User: The target is a tail assembly chaperone.

Target sequence: MDLGLLTTRGINKLTKNKKNLTEEERKAQKEKQYLNKVVTRGEVATLVNGAMQSLVEGQNTLWEQQRLLYIQIQCVIELLKEKDIITDEQLEEMAKKVIKDTAGVAEELLSSVEEATKNKSE

Starting binder: VSVDDRPIVTVRQLDRAMRVIGEFGAKLLIINLYYAPGSPEALELMREAYREMMETPEMQEVLEALRKHQ

Predicted starting complex, target first:
Amino acid sequence: MDLGLLTTRGINKLTKNKKNLTEEERKAQKEKQYLNKVVTRGEVATLVNGAMQSLVEGQNTLWEQQRLLYIQIQCVIELLKEKDIITDEQLEEMAKKVIKDTAGVAEELLSSVEEATKNKSE
Amino acid sequence: VSVDDRPIVTVRQLDRAMRVIGEFGAKLLIINLYYAPGSPEALELMREAYREMMETPEMQEVLEALRKHQ
Repeated sequence: MDLGLLTTRGINKLTKNKKNLTEEERKAQKEKQYLNKVVTRGEVATLVNGAMQSLVEGQNTLWEQQRLLYIQIQCVIELLKEKDIITDEQLEEMAKKVIKDTAGVAEELLSSVEEATKNKSE
Repeated sequence: VSVDDRPIVTVRQLDRAMRVIGEFGAKLLIINLYYAPGSPEALELMREAYREMMETPEMQEVLEALRKHQ
């Protein structure tokens, strides 16, 4: 016989449910109050310019790392070609397959980002 | 009172602009993963993403507030 409502576990479950409902209401009220607070010009400038600067610096760093990776991959490819392990024809055939297999992924991801941002802004 | 201490927008308005900036950042990452670094295609997509971000009402509202209170 399950006496869940009369046990410590049962009492805690009921209390947890009431706390969760109250907690949701408190979170909603606190969020509304926070969103209505004002932000100074200095704070806005710091956050917006800081975010944009971080994106630019990250972009430059990422491109440098990608360039270095490209060089390393080309060195490996040339070593494999010197050892007759791979040919240009094999590389070209594999590249066509990979390009085909990844077609549209970037566009799908970009669309997913736009949709997520749009829905959350509403 | 300093110009930098003037209230110009709400947290809601700033949050919306920051989310648009985040979208731009996410698009940059995706472009970097799937396009050749520095390629004309990558640069065009990045320029388009930047323009789309800057043209949003969310960004324009905040930028206008910054300019107005210079």

Every structure and every effect on binding here is a computed prediction, not a measurement.

Does N32L/L43R improve the binder's affinity?

Expert: No, predicted affinity is steady, so the starting design remains the reference. On the binder's first helix, Leu32 trades asparagine's hydrogen bonds to target Gln59 and Trp63 for packing against Trp63 and Gln66. On the second, Arg43 gives up leucine's contact with Trp63. Gains and losses may cancel.

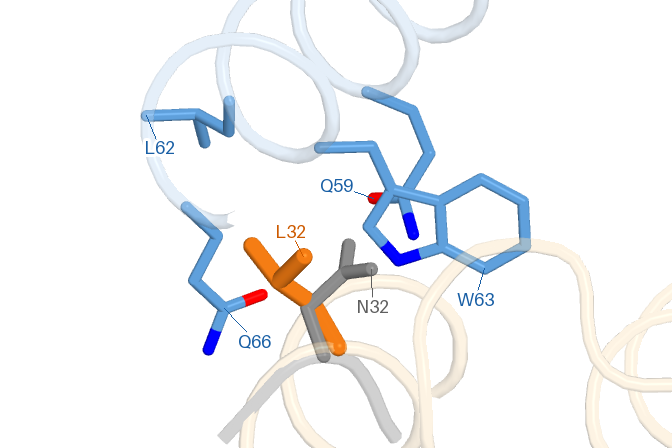
N32L beside target Gln59, Leu62, Trp63 and Gln66, with the old side chain gray, the new one orange and target residues blue. Dashes in these pictures mark polar contacts in a single prediction; the discussion ignores those that don't recur across predictions.

User: Is binding enhanced by V20R/G38K?

Expert: Yes, the prediction is enhanced binding, and this becomes the reference. Val20, on the first helix, has no lasting contact, whereas the longer arginine hydrogen-bonds to target Ser121. In the loop after that helix, Lys38 rests against target Trp63, which glycine only grazes. Binder Glu23 also gains a hydrogen bond to target Thr117. Either change could be responsible.

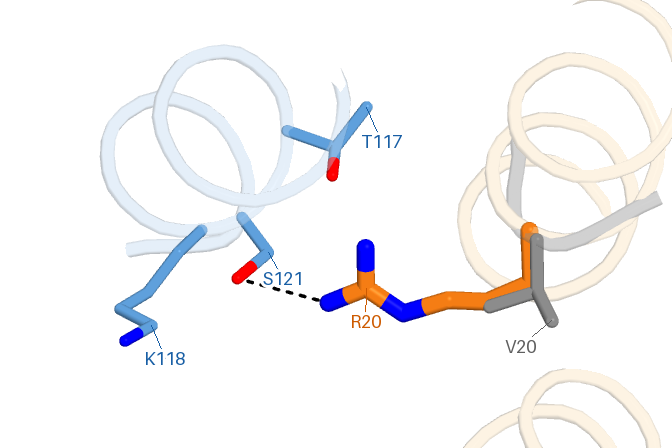
V20R with target Thr117, Lys118 and Ser121.

User: Would E23Q/Y50A hurt how the binder sticks?

Expert: Yes, it's predicted to hurt, and the reference stays. Gln23 still touches target Thr117 but lacks glutamate's hydrogen bond to it. On the second helix, Ala50 cannot reach target Met52 as tyrosine does. Both losses plausibly contribute.

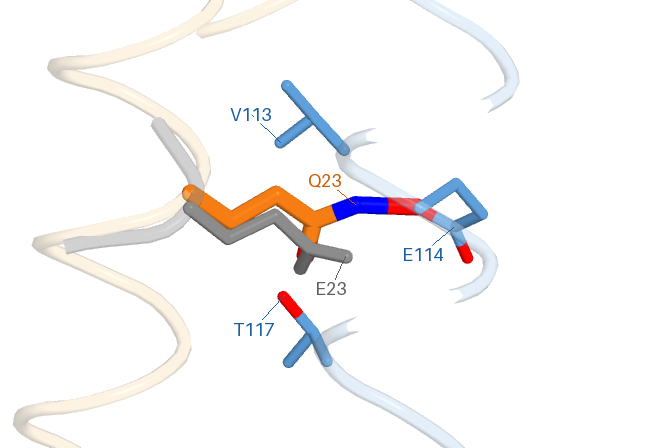
E23Q with target Val113, Glu114 and Thr117.

User: Does K27I/L28V improve affinity?

Expert: No, predicted affinity drops, so the pair is discarded. Binder Lys27, on the first helix, lays its carbon chain against target Leu110 and Val113 and forms a salt bridge with Glu114. Isoleucine loses all of this and touches target Ala116 instead, while binder Glu23 parts from Thr117. Position 28 hardly meets the target either way, making the lysine the likelier loss.

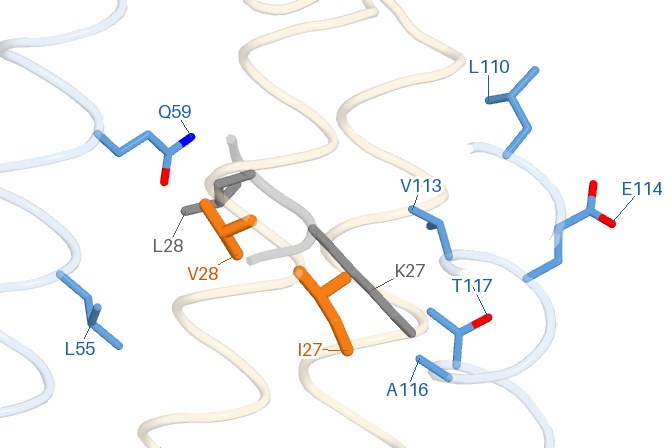
K27I/L28V with target residues including Gln59, Leu110, Glu114 and Ala116.

User: Is binding enhanced by R12W/N32E?

Expert: No, modelled binding is diminished, and the reference holds. Early in the first helix, Trp12 keeps arginine's packing and backbone hydrogen bond with target Leu35. Glu32 hydrogen-bonds to target Trp63 instead of Gln59, while binder Leu43 and Met46 both lose Trp63. That loosening of the second helix may be the cost, though neither change is isolated.

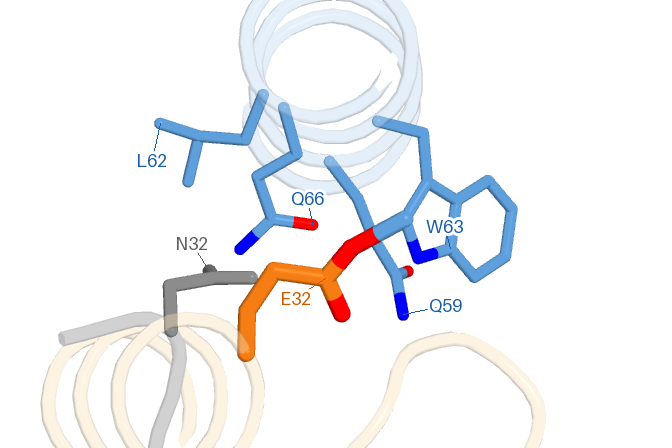
N32E with target Gln59, Leu62, Trp63 and Gln66.

User: Would R20P/H69N hurt binding?

Expert: Yes, it's predicted to hurt badly, so neither change is kept. In the reference, binder Arg20 hydrogen-bonds to target Ser121, and the backbone of His69, on the third helix, to target Arg41. The variant has no reliable placement, so its contacts are unknown. Proline lacks the amide hydrogen that a helix needs and may distort the first helix.

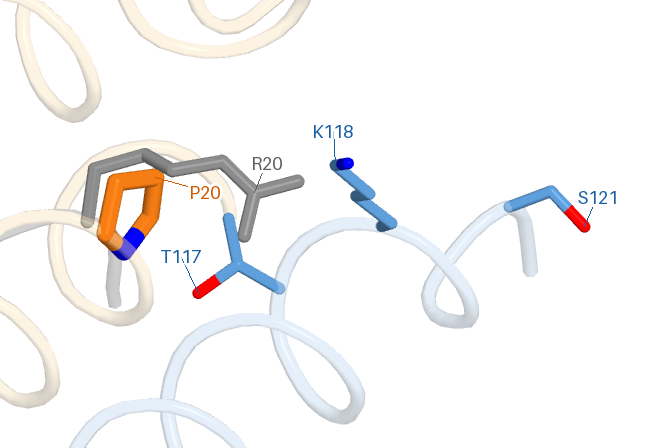
R20P with target Thr117, Lys118 and Ser121.

User: Does R19Y/K27M improve affinity?

Expert: No, computed affinity drops, and the reference is unchanged. Tyr19 removes a positive charge near target Lys120 but makes no stable contact. Met27, like isoleucine, shifts to target Ala116 and loses the Glu114 salt bridge, and binder Glu23 again loses its hydrogen bond to Thr117. The repetition suggests that position 27 needs charge as well as a hydrophobic chain.

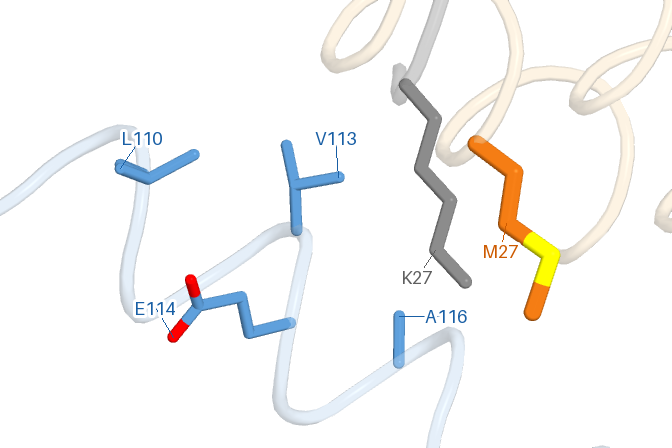
K27M with target Leu110, Val113, Glu114 and Ala116.

User: Is binding enhanced by E23T/L33A?

Expert: Yes, it is expected to be enhanced, and this is the new reference. Thr23 keeps the hydrogen bond to target Thr117 and adds packing on Val113, a job suited to its hydroxyl and methyl groups. It also removes a negative charge from the vicinity of target Glu114, with which binder Arg20 now forms a salt bridge. The variant with Gln23 is predicted to bind worse, so neutrality alone may not suffice. Position 33, on the same helix, has no regular contact before or after, although an indirect benefit is possible.

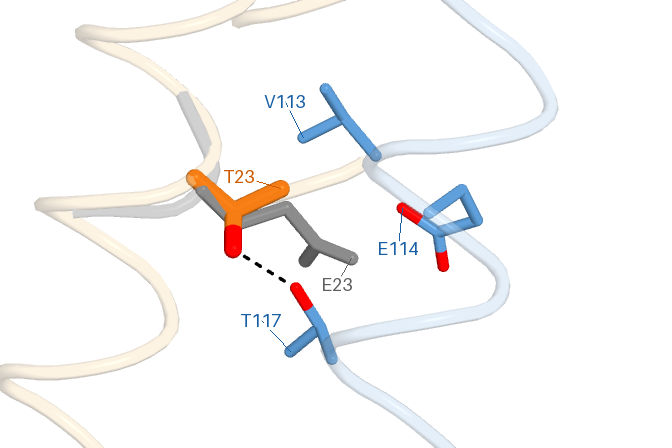
E23T with target Val113, Glu114 and Thr117.

User: Would D4N/D5V hurt binding?

Expert: No, the prediction shows no real effect, and the reference stays. In the binder's opening loop, Asn4 replaces aspartate's salt bridge to target Arg41 with a hydrogen bond and keeps the backbone bonds to Thr40 and Gly42. Position 5 only brushes Thr40 in either form. The charge at position 4 seems dispensable.

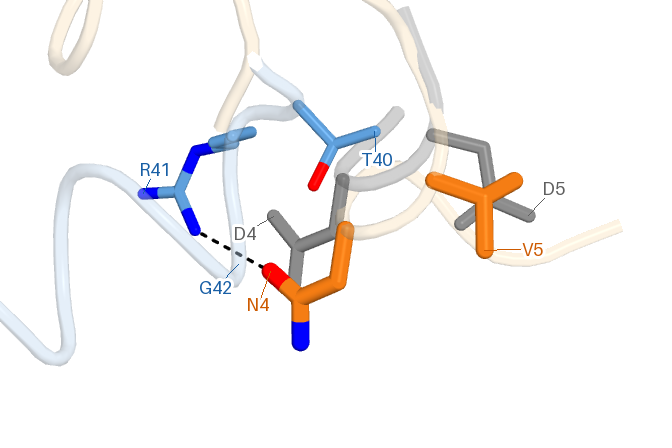
D4N/D5V with target Thr40, Arg41 and Gly42.

User: Does M18T/E58K improve affinity?

Expert: No, predicted affinity drops sharply, so both are set aside. Binder Met18, on the first helix, lies against target Leu47 and Val48, a hydrophobic patch that short, polar threonine would probably cover poorly. Glu58, on the third helix, scarcely reaches target Ser121. With no trustworthy complex for the variant, the cause remains uncertain.

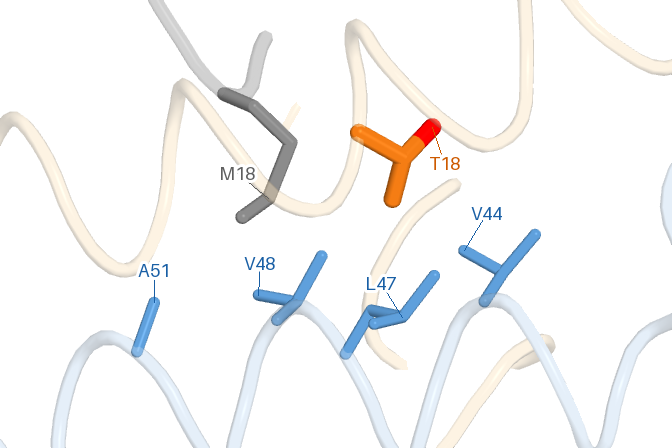
M18T laid onto the reference pose, with target Val44, Leu47, Val48 and Ala51.

User: Is binding enhanced by V9A/R20P?

Expert: No, modelled binding is greatly diminished, and the reference holds. In the binder's strand, Ala9 keeps valine's backbone pairing with target Val39. Pro20 loses arginine's salt bridge to target Glu114 and its packing on Thr117, and binder Val11 loses a backbone bond to target Leu35. Both variants with Pro20 fare badly, which points toward the proline.

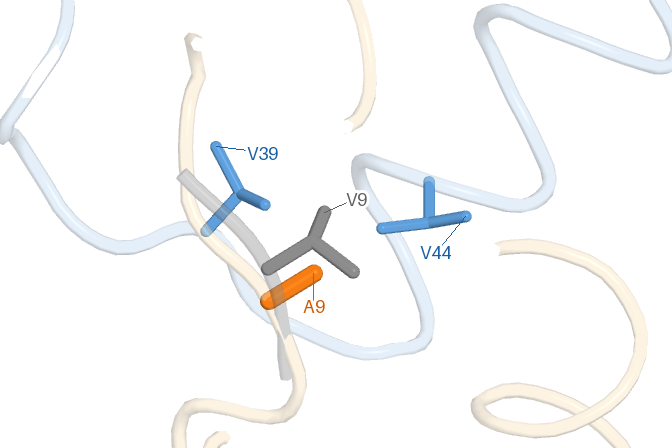
V9A with target Val39 and Val44.

User: Would T10I/M46W hurt binding?

Expert: Yes, it's predicted to hurt severely, and neither carries forward. Binder Thr10 ends the strand against target Asn36, while Met46, on the second helix, packs against target Gln59 and Trp63. No dependable pose emerges for the variant. Tryptophan may crowd that site, or isoleucine may remove a hydroxyl that caps the first helix.

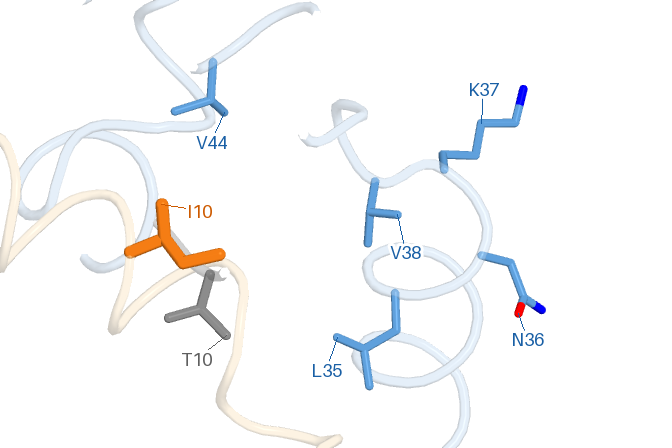
T10I with target residues including Leu35, Asn36, Lys37 and Val38.

User: Does M53F/E58K improve affinity?

Expert: No, computed affinity falls steeply, so the reference stays. Binder Met53, on the second helix, touches target Met52, where a rigid ring might fit less easily, but the variant's placement is too uncertain to tell. E58K now appears in two large predicted losses, so it is also suspect, although its marginal target contact doesn't explain why.

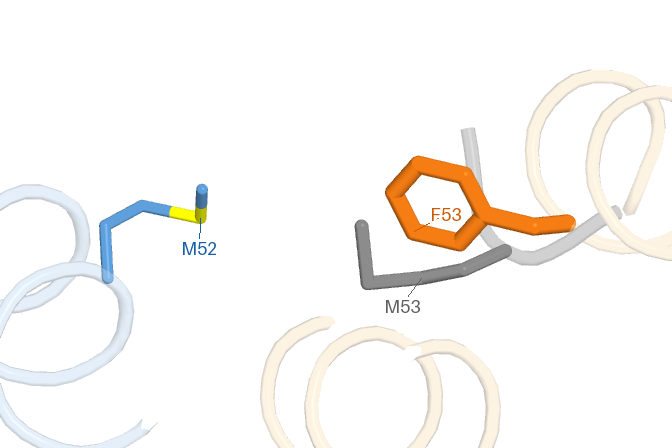
M53F with target Met52.

User: Is binding enhanced by K38L/Y50W?

Expert: No, it is predicted to be diminished, and the pair is dropped. Leu38 still touches target Trp63 and Trp50 still touches target Met52, but binder Phe24 loses its hold on Met52. The larger ring may disturb this cluster. With the Ala50 variant also worse, tyrosine may be the best size of the three, though each replacement comes with another change.

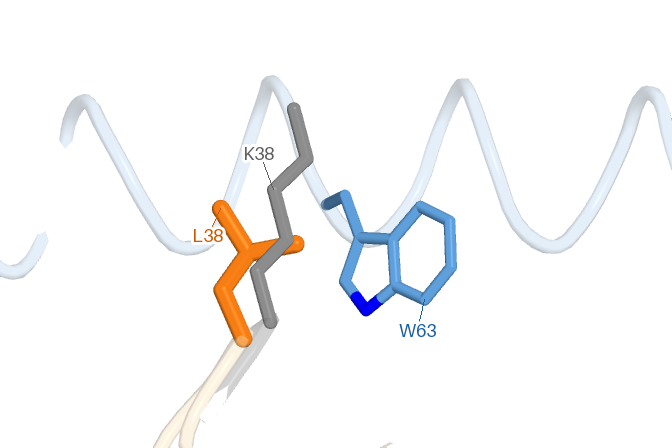
K38L with target Trp63.

User: Would R6W/N32S hurt binding?

Expert: No, little effect is expected, and the reference is retained. In the opening loop, position 6 binds target Arg41 through its backbone, which tryptophan does too. Ser32 preserves asparagine's hydrogen bonds to target Gln59 and Gln66 and adds contact with Leu62, so the smaller polar residue seems to do the same job.

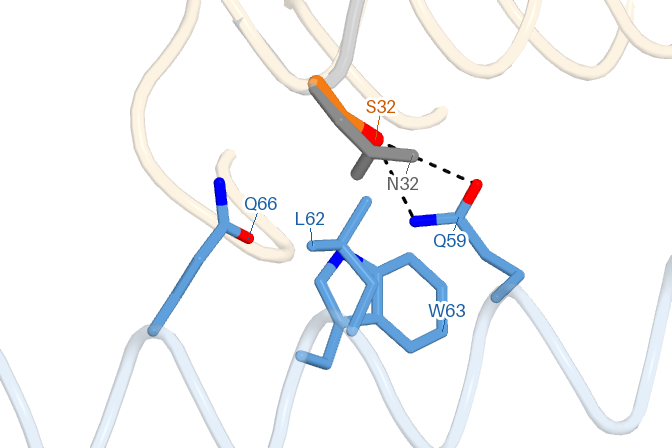
N32S with target Gln59, Leu62, Trp63 and Gln66.

User: Does I21Y/L29Y improve affinity?

Expert: No, predicted affinity plunges, and neither is kept. Binder Ile21 nestles against target Val48, Ala51 and Met52, while Leu29, further along the first helix, just skims target Leu62. The variant cannot be placed with confidence. Tyrosine may be too bulky and polar for the site at 21, though Tyr29 could also disturb the binder's fold.

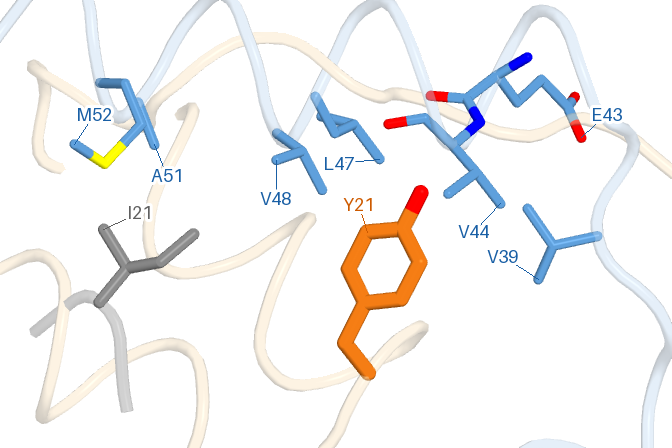
I21Y laid onto the reference pose, with target residues including Val48, Ala51 and Met52.

User: Which design is best overall, and what does this target want?

Expert: The best carries V20R/E23T/L33A/G38K, and its predicted binding is far better than the starting design's.

Final binder: VSVDDRPIVTVRQLDRAMRRIGTFGAKLLIINAYYAPKSPEALELMREAYREMMETPEMQEVLEALRKHQ

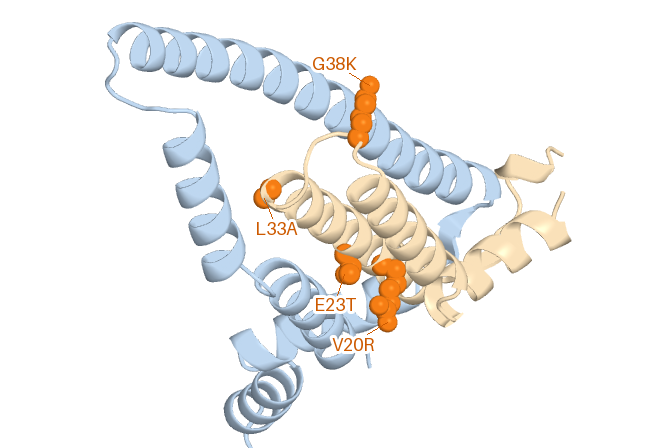
The whole final complex, with the target pale blue, the binder pale orange and side chains that differ from the start as orange spheres.

The predictions favor keeping the backbone hydrogen bonds that binder positions 4, 6, 8, 9, 11 and 12 make along target Leu35 to Gly42. Side chains at 4 to 6 appear flexible in identity.

They also favor the existing hydrophobic fit. Binder Met18, Ile21, Phe24, Tyr50 and Met53 cover target Leu47 to Leu55, while Ile30 and Tyr34 meet target Val105 to Leu110. Around target Trp63, the favored design has Lys38, Leu43 and Met46, and nearby position 32 appears to accept asparagine, serine or leucine.

Near target Glu114 and Thr117, the preference is for long, positive side chains at binder positions 20 and 27, and for threonine, small and able to hydrogen-bond, at 23.

The predictions argue most consistently against proline at 20, uncharged hydrophobic residues at 27 and lysine at 58. More tentatively, they disfavor shrinking Met18 or Tyr50, or placing larger aromatics at 21, 46, 50 or 53. All of these come from paired changes, so each position's individual role is an inference.